User: The target is a bacterial nitrogenase-associated protein.

Target sequence: MANVIFYEKPGCINNTKQKNLLLDAGHDLQVHNLLTTPWTVERLRQFFGTRPIQDWFNPTAPRIKSGEIIPSQLDEETALNLMIADPLLIRRPLIQVNDVCRVGFDLQQIDSWIGLKLQDSVTKDLETCPRS

Starting minibinder sequence: KLSKFQLALKFYAWIANNFKGKSKKLAKLFNEVSEYFWAYLKKGDYKKAFFVLLKAFKGYANKSQRKKIKRFYKKIKQ

All structures and binding outcomes discussed here are computed by a prediction model rather than measured.

Say we engineer Phe5 to Arg, Asn31 to Glu, Leu41 to Phe and Lys42 to Arg into the binder. Gain, loss, or no real change in binding?

Reply: A predicted gain, so this variant becomes the baseline. In the binder's first helix, Phe5 rests against target Gln73, whereas Arg5 donates hydrogen bonds to the loop backbone at target Gly67 and Glu68. In the second helix, Phe41 meets Glu68 more fully than leucine does, and Arg42 adds a salt bridge to it despite the positive target Arg63 nearby. Position 31 stays off the interface, and binder Gln6 loses its hold on target Leu74 and Asp75. The firmer grip on the loop plausibly helps, but no single change can be credited.

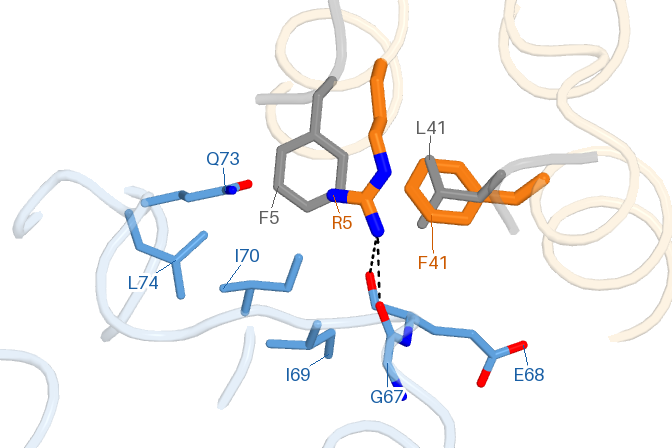
Binder Phe5 to Arg and Leu41 to Phe near target Gly67, Glu68 and Gln73, with old side chains gray, new ones orange and target residues blue. Throughout, dashed lines are the polar contacts of just the one model drawn; the description keeps to bonds found in a majority of the models.

User: Estimate whether Ala16 to Leu with Asn17 to Glu improves, impairs, or maintains binding.

Reply: It likely impairs binding severely, and the model cannot place the binder reliably. In the baseline, these first-helix residues lie against target Ala85 and Asn81, respectively. Leucine may crowd that helical surface, or glutamate may bring an unpartnered charge.

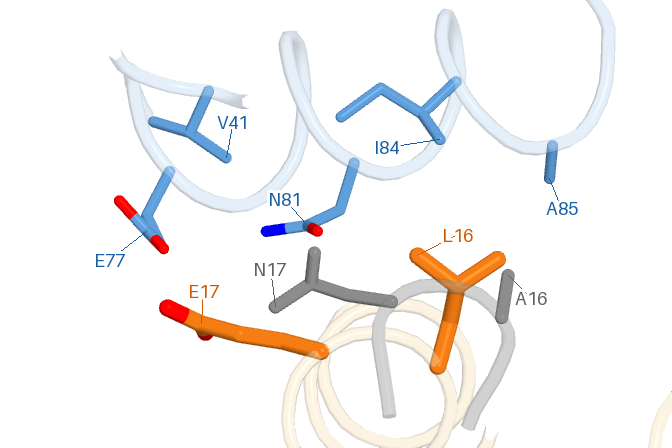
Binder Ala16 to Leu and Asn17 to Glu beside target Asn81, Ile84 and Ala85.

User: What happens to binding when the binder carries Arg5 to Asn, Tyr12 to Trp, Ala13 to Arg and Lys20 to Asp?

Reply: Binding probably deteriorates sharply, with no dependable docking predicted. Arg5 and Lys20 donate hydrogen bonds to target backbone, Lys20 at Ile84 and Ala85; asparagine may be too short for that job, and aspartate is no donor. Tyr12 and Ala13, both against target Leu82, also grow bulkier. Any of these could be responsible.

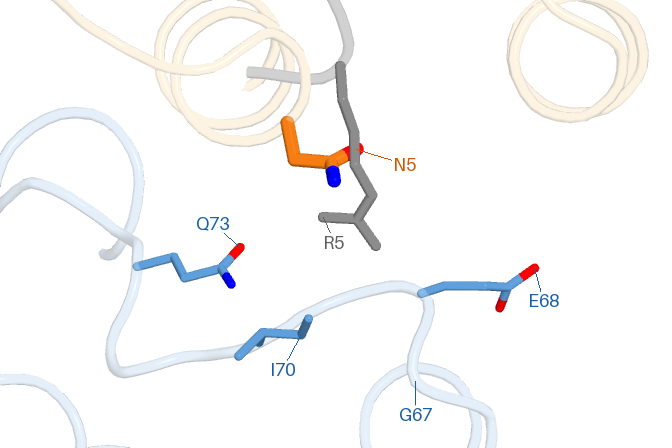
Binder Arg5 to Asn, overlaid on the earlier pose, near target Gly67, Glu68 and Gln73.

User: Does binding get worse or better with the Trp38 to Ser variant?

Reply: Much worse, most likely, and the modelled binding mode becomes uncertain. From the second helix, Trp38 spreads its ring across target Arg63, Glu68 and Ile69. Tiny, polar serine presumably leaves that patch uncovered.

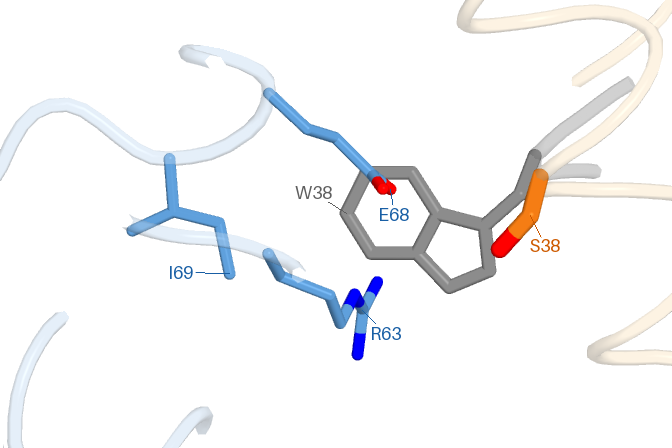
Binder Trp38 to Ser beside target Arg63, Glu68 and Ile69.

User: Say we put Ala13 to Gln into the binder. Gain, loss, or no real change?

Reply: A large predicted loss, with no convincing complex. Ala13 sits against target Asn81 and Leu82, where the binder's first helix meets a target helix. There seems to be too little room for glutamine.

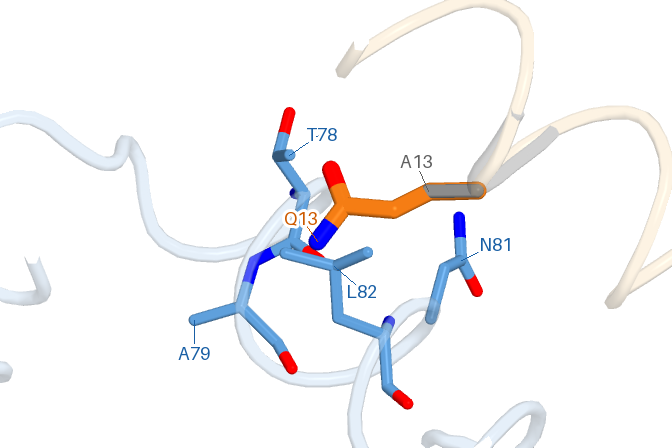
Binder Ala13 to Gln, overlaid on the earlier pose, near target Thr78, Asn81 and Leu82.

User: Estimate whether Gln6 to Leu improves, impairs, or maintains binding.

Reply: It likely improves binding, and becomes the baseline. Gln6, in the first helix, only grazes target Gln73, while leucine settles against target Thr78. Threonine's methyl group may give it a modest nonpolar foothold.

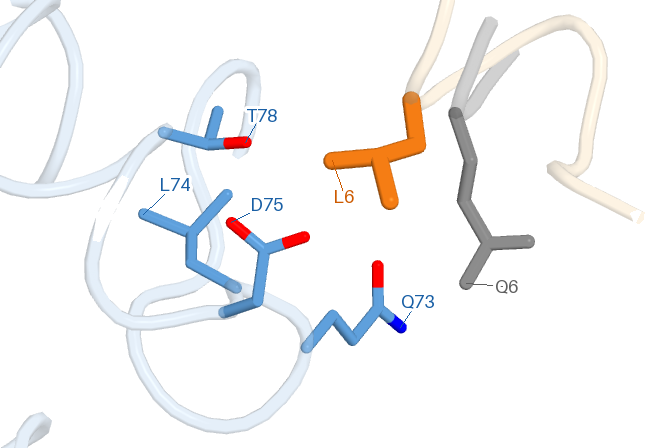
Binder Gln6 to Leu near target Gln73, Leu74, Asp75 and Thr78.

User: What happens when the binder carries Leu9 to His and Lys10 to Tyr?

Reply: Binding probably deteriorates badly, and the predicted placement is unreliable. Lys10 forms salt bridges with target Asp75 and Glu77 and a hydrogen bond with Thr78, and tyrosine lacks its charge. Histidine also brings polarity where Leu9 brushes the greasy target residues Ile69, Leu74 and Leu82. Either could hurt.

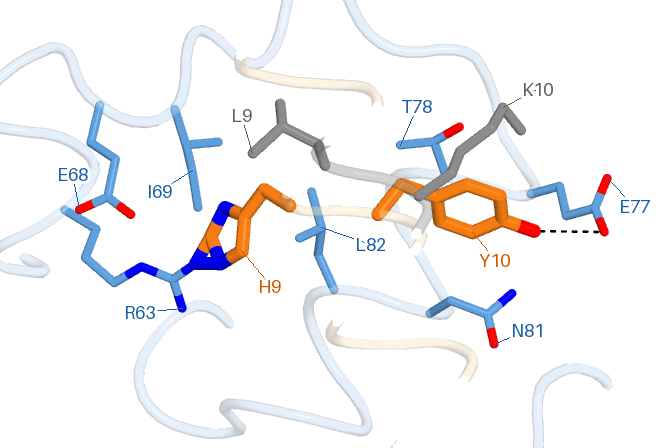
Binder Leu9 to His and Lys10 to Tyr near target Ile69, Glu77, Thr78 and Leu82.

User: Is binding worse or better with Ala16 to Asp plus Phe41 to Lys?

Reply: Far worse, most likely; the model finds no trustworthy arrangement. Aspartate would press a charge against the methyl group of target Ala85, a plausible cost. Lysine replaces the ring lying on target Glu68, and although their charges are complementary, its own effect cannot be separated.

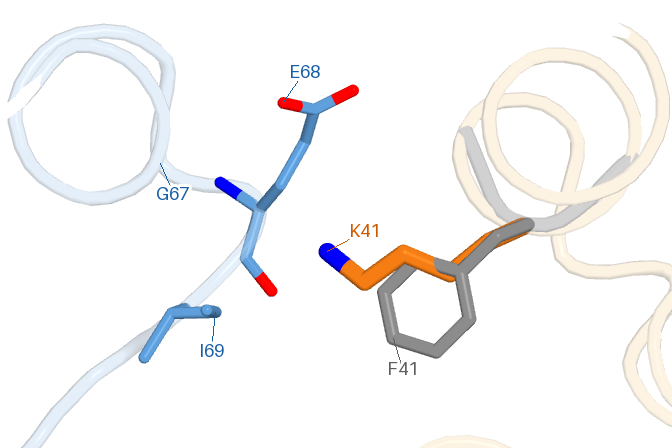
Binder Phe41 to Lys, overlaid on the earlier pose, near target Gly67, Glu68 and Ile69.

User: Say we engineer in Leu6 to His and Lys20 to Ile. Gain, loss, or no real change?

Reply: A large predicted loss, although the binder still docks. His6 gives up target Thr78 and just skims Gln73. Ile20 touches target Ala85 but cannot make lysine's hydrogen bond to its backbone. Binder Asn17 also loses its backbone bond to target Asn81 and its contact with Ile84. Fresh contacts from binder Leu9, Asn17 and Phe30 apparently do not compensate.

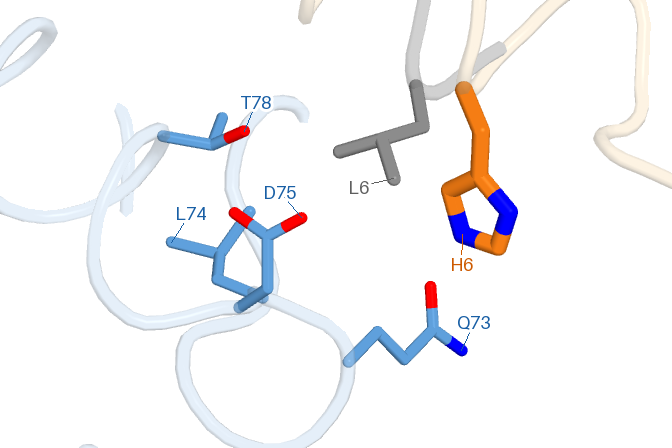
Binder Leu6 to His near target Gln73, Asp75 and Thr78.

User: Estimate whether Leu9 to Ile, Lys10 to Gln, Ala13 to Leu and Trp38 to Phe together improve, impair, or maintain binding.

Reply: They likely impair it greatly, leaving the modelled pose in doubt. Gln10 has no charge for target Asp75 and Glu77, Leu13 adds bulk against Asn81 and Leu82, and Phe38 offers a smaller ring to Arg63, Glu68 and Ile69. Ile9 reshapes a light contact. The blame cannot be apportioned.

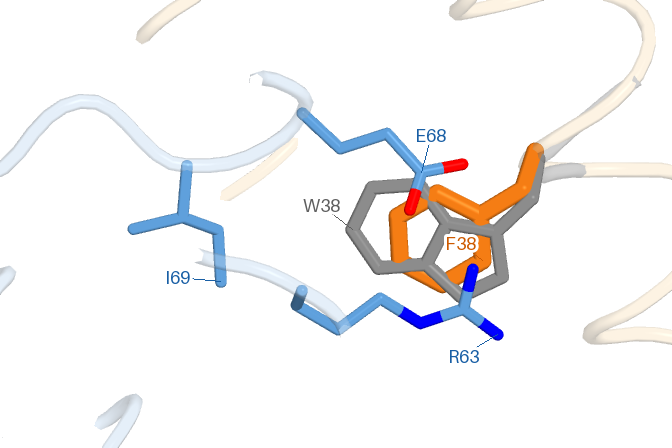
Binder Trp38 to Phe, overlaid on the earlier pose, beside target Arg63, Glu68 and Ile69.

User: What happens when the binder carries Lys10 to Arg?

Reply: Binding probably stays level, so the baseline keeps lysine. Arginine preserves the salt bridges to target Asp75 and Glu77 and the hydrogen bond to Thr78, suggesting that either long, positive side chain serves. Elsewhere, binder Leu6 reaches target Leu74 and binder Glu35 pairs with target Arg63, while binder Arg5 lets go of Gly67.

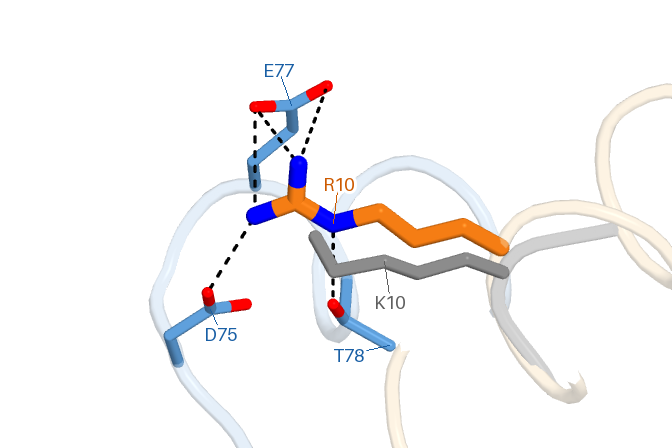
Binder Lys10 to Arg beside target Asp75, Glu77 and Thr78.

User: Does binding get worse or better with Ala13 to Gly and Phe41 to Val?

Reply: Much better, most likely, and this variant is the new baseline. Both residues lose contact: Gly13 hardly meets target Asn81 and Leu82, and Val41 leaves Glu68. However, binder Tyr12 gains target Ala85, Lys20 bonds to the backbone of Ile84, and Asn17 trades its hydrogen bond to Asn81 for close packing. Binder Lys10 loses its bridge to Glu77. Glycine may let the helices nestle closer, fitting the poor showing of larger residues there, but valine could contribute too.

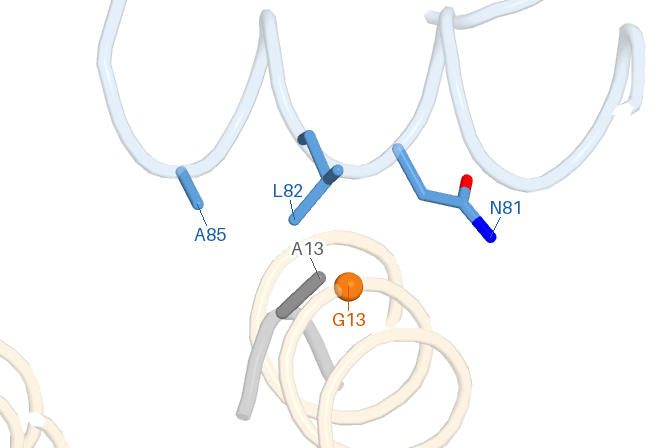
Binder Ala13 to Gly near target Asn81, Leu82 and Ala85.

User: Say we introduce Arg5 to His, Leu6 to Gln, Asn17 to Val and Leu54 to Ala. Gain, loss, or no real change?

Reply: No real change is predicted, and the baseline stands. His5 keeps the backbone bond to target Glu68 but not Gly67. Gln6 bonds to the backbone of target Gln73, which Leu6 now only brushes. Val17 covers target Asn81 and Ile84 as asparagine does, and position 54, in the third helix, is off the interface. Binder Lys10 swaps target Thr78 for Glu77, and Leu9 gains Ile69 and Leu82. These trades may cancel out.

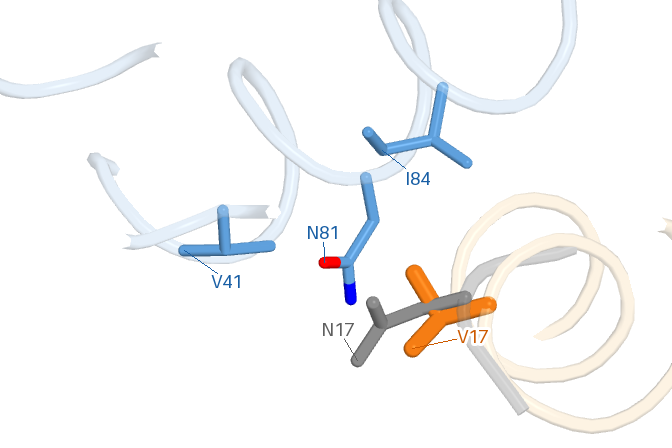
Binder Asn17 to Val with target Val41, Asn81 and Ile84.

User: Estimate whether Asn17 to Val alone improves, impairs, or maintains binding.

Reply: It likely maintains binding, and Asn17 stays. Both side chains lie against target Asn81 and Ile84, so a compact shape seems to matter more here than polarity.

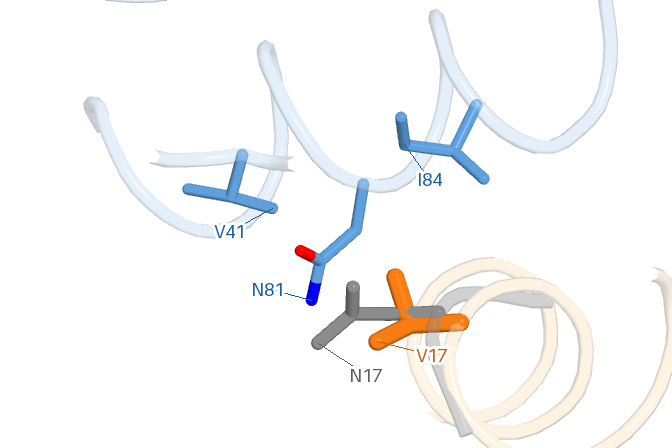
Binder Asn17 to Val near target Val41, Asn81 and Ile84.

User: What happens when the binder carries Arg5 to Leu, Lys10 to Ile, Ala16 to Phe and Trp38 to Met?

Reply: Binding probably deteriorates steeply, with no well-defined complex predicted. Leu5 cannot hydrogen-bond to the target loop, and Ile10 cannot pair with target Asp75. Phe16 may crowd target Ile84 and Ala85, while Met38 removes the broad ring over Arg63, Glu68 and Ile69. Each is a plausible cause.

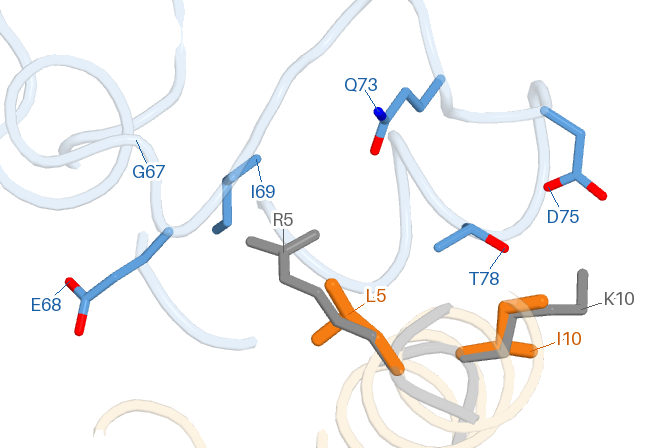
Binder Arg5 to Leu and Lys10 to Ile, overlaid on the earlier pose, near target Gly67, Glu68, Asp75 and Thr78.

User: Is binding worse or better with Arg5 to Lys, Lys22 to Ile, Lys47 to Leu and Arg66 to Lys?

Reply: Worse, most likely, so the baseline holds. Lys5 keeps the backbone bonds to target Gly67 and Glu68, and the other positions, in the first, third and fourth helices, make no lasting contact before or after. The contacts do not explain this drop.

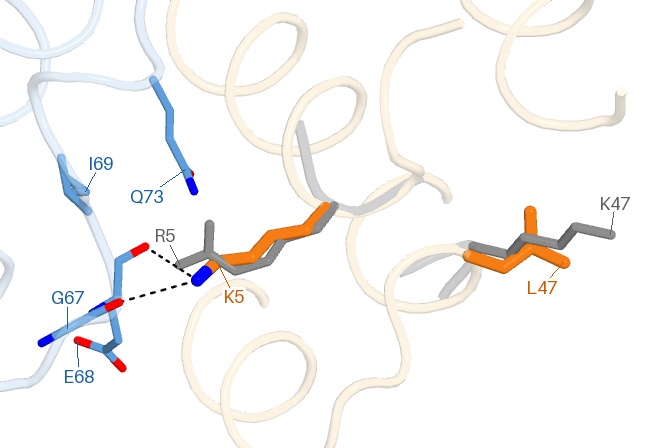
Binder Arg5 to Lys and Lys47 to Leu, with target Gly67, Glu68, Ile69 and Gln73.

User: Say we engineer Phe30 to Gln into the binder. Gain, loss, or no real change?

Reply: A large predicted loss. Phe30 reaches target Ala85 from the second helix, and glutamine does not. Binder Tyr12 and Lys20 lose Ala85 as well, while Lys10 exchanges its hydrogen bond to target Thr78 for a bridge to Glu77. The ring may brace this whole end of the interface.

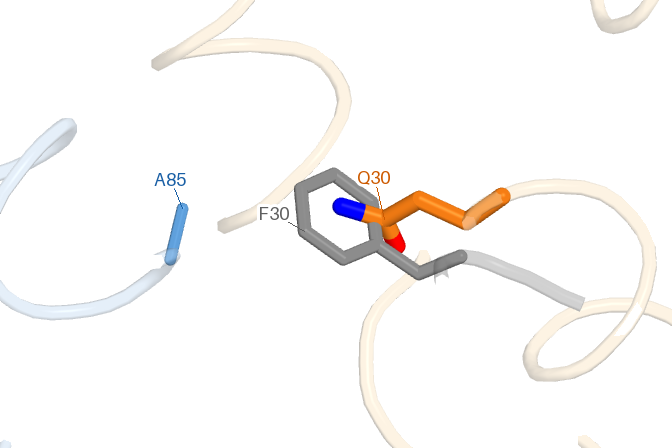
Binder Phe30 to Gln beside target Ala85.

User: Which design comes out best, and what does this target want?

Reply: The best carries Arg5, Leu6, Gly13, Glu31, Val41 and Arg42. It is predicted to bind far better than the start, with a confidently modelled interface.

Final sequence: KLSKRLLALKFYGWIANNFKGKSKKLAKLFEEVSEYFWAYVRKGDYKKAFFVLLKAFKGYANKSQRKKIKRFYKKIKQ

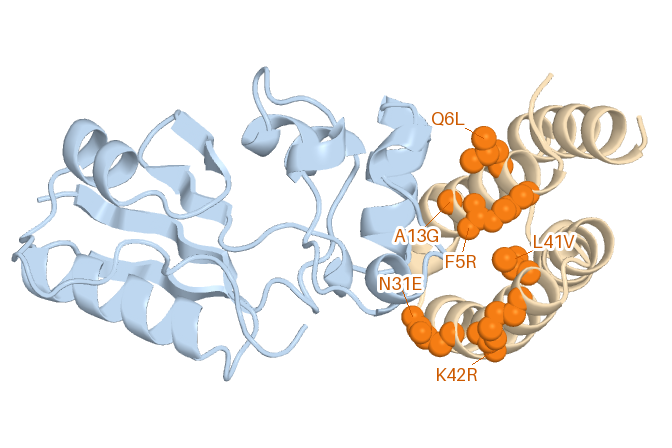
The final complex, with the target pale blue, the binder pale orange and side chains that differ from the start as orange spheres.

Around target Arg63, Gly67, Glu68 and Ile69, the predictions favor tryptophan's broad ring at binder position 38 and a hydrogen-bond donor such as arginine at 5, with Arg42 pairing with Glu68. Position 41 need not touch the target. Near target Asp75 and Thr78, they favor lysine or arginine at binder position 10. Leucine helps at 6 in one setting, but does not appear essential.

Along the target helix from Asn81 to Ala85, they favor a close fit: tiny binder residues at 13 and 16, compact asparagine or valine at 17, rings at 12 and 30, and lysine at 20 to reach the backbone.

The clearest things to avoid, by these predictions, are enlarging position 13 and replacing Trp38 or Phe30 with smaller polar residues. Bulk or charge at 16 and losing the positive charge at 10 or 20 also look costly, though those changes appear only in combinations.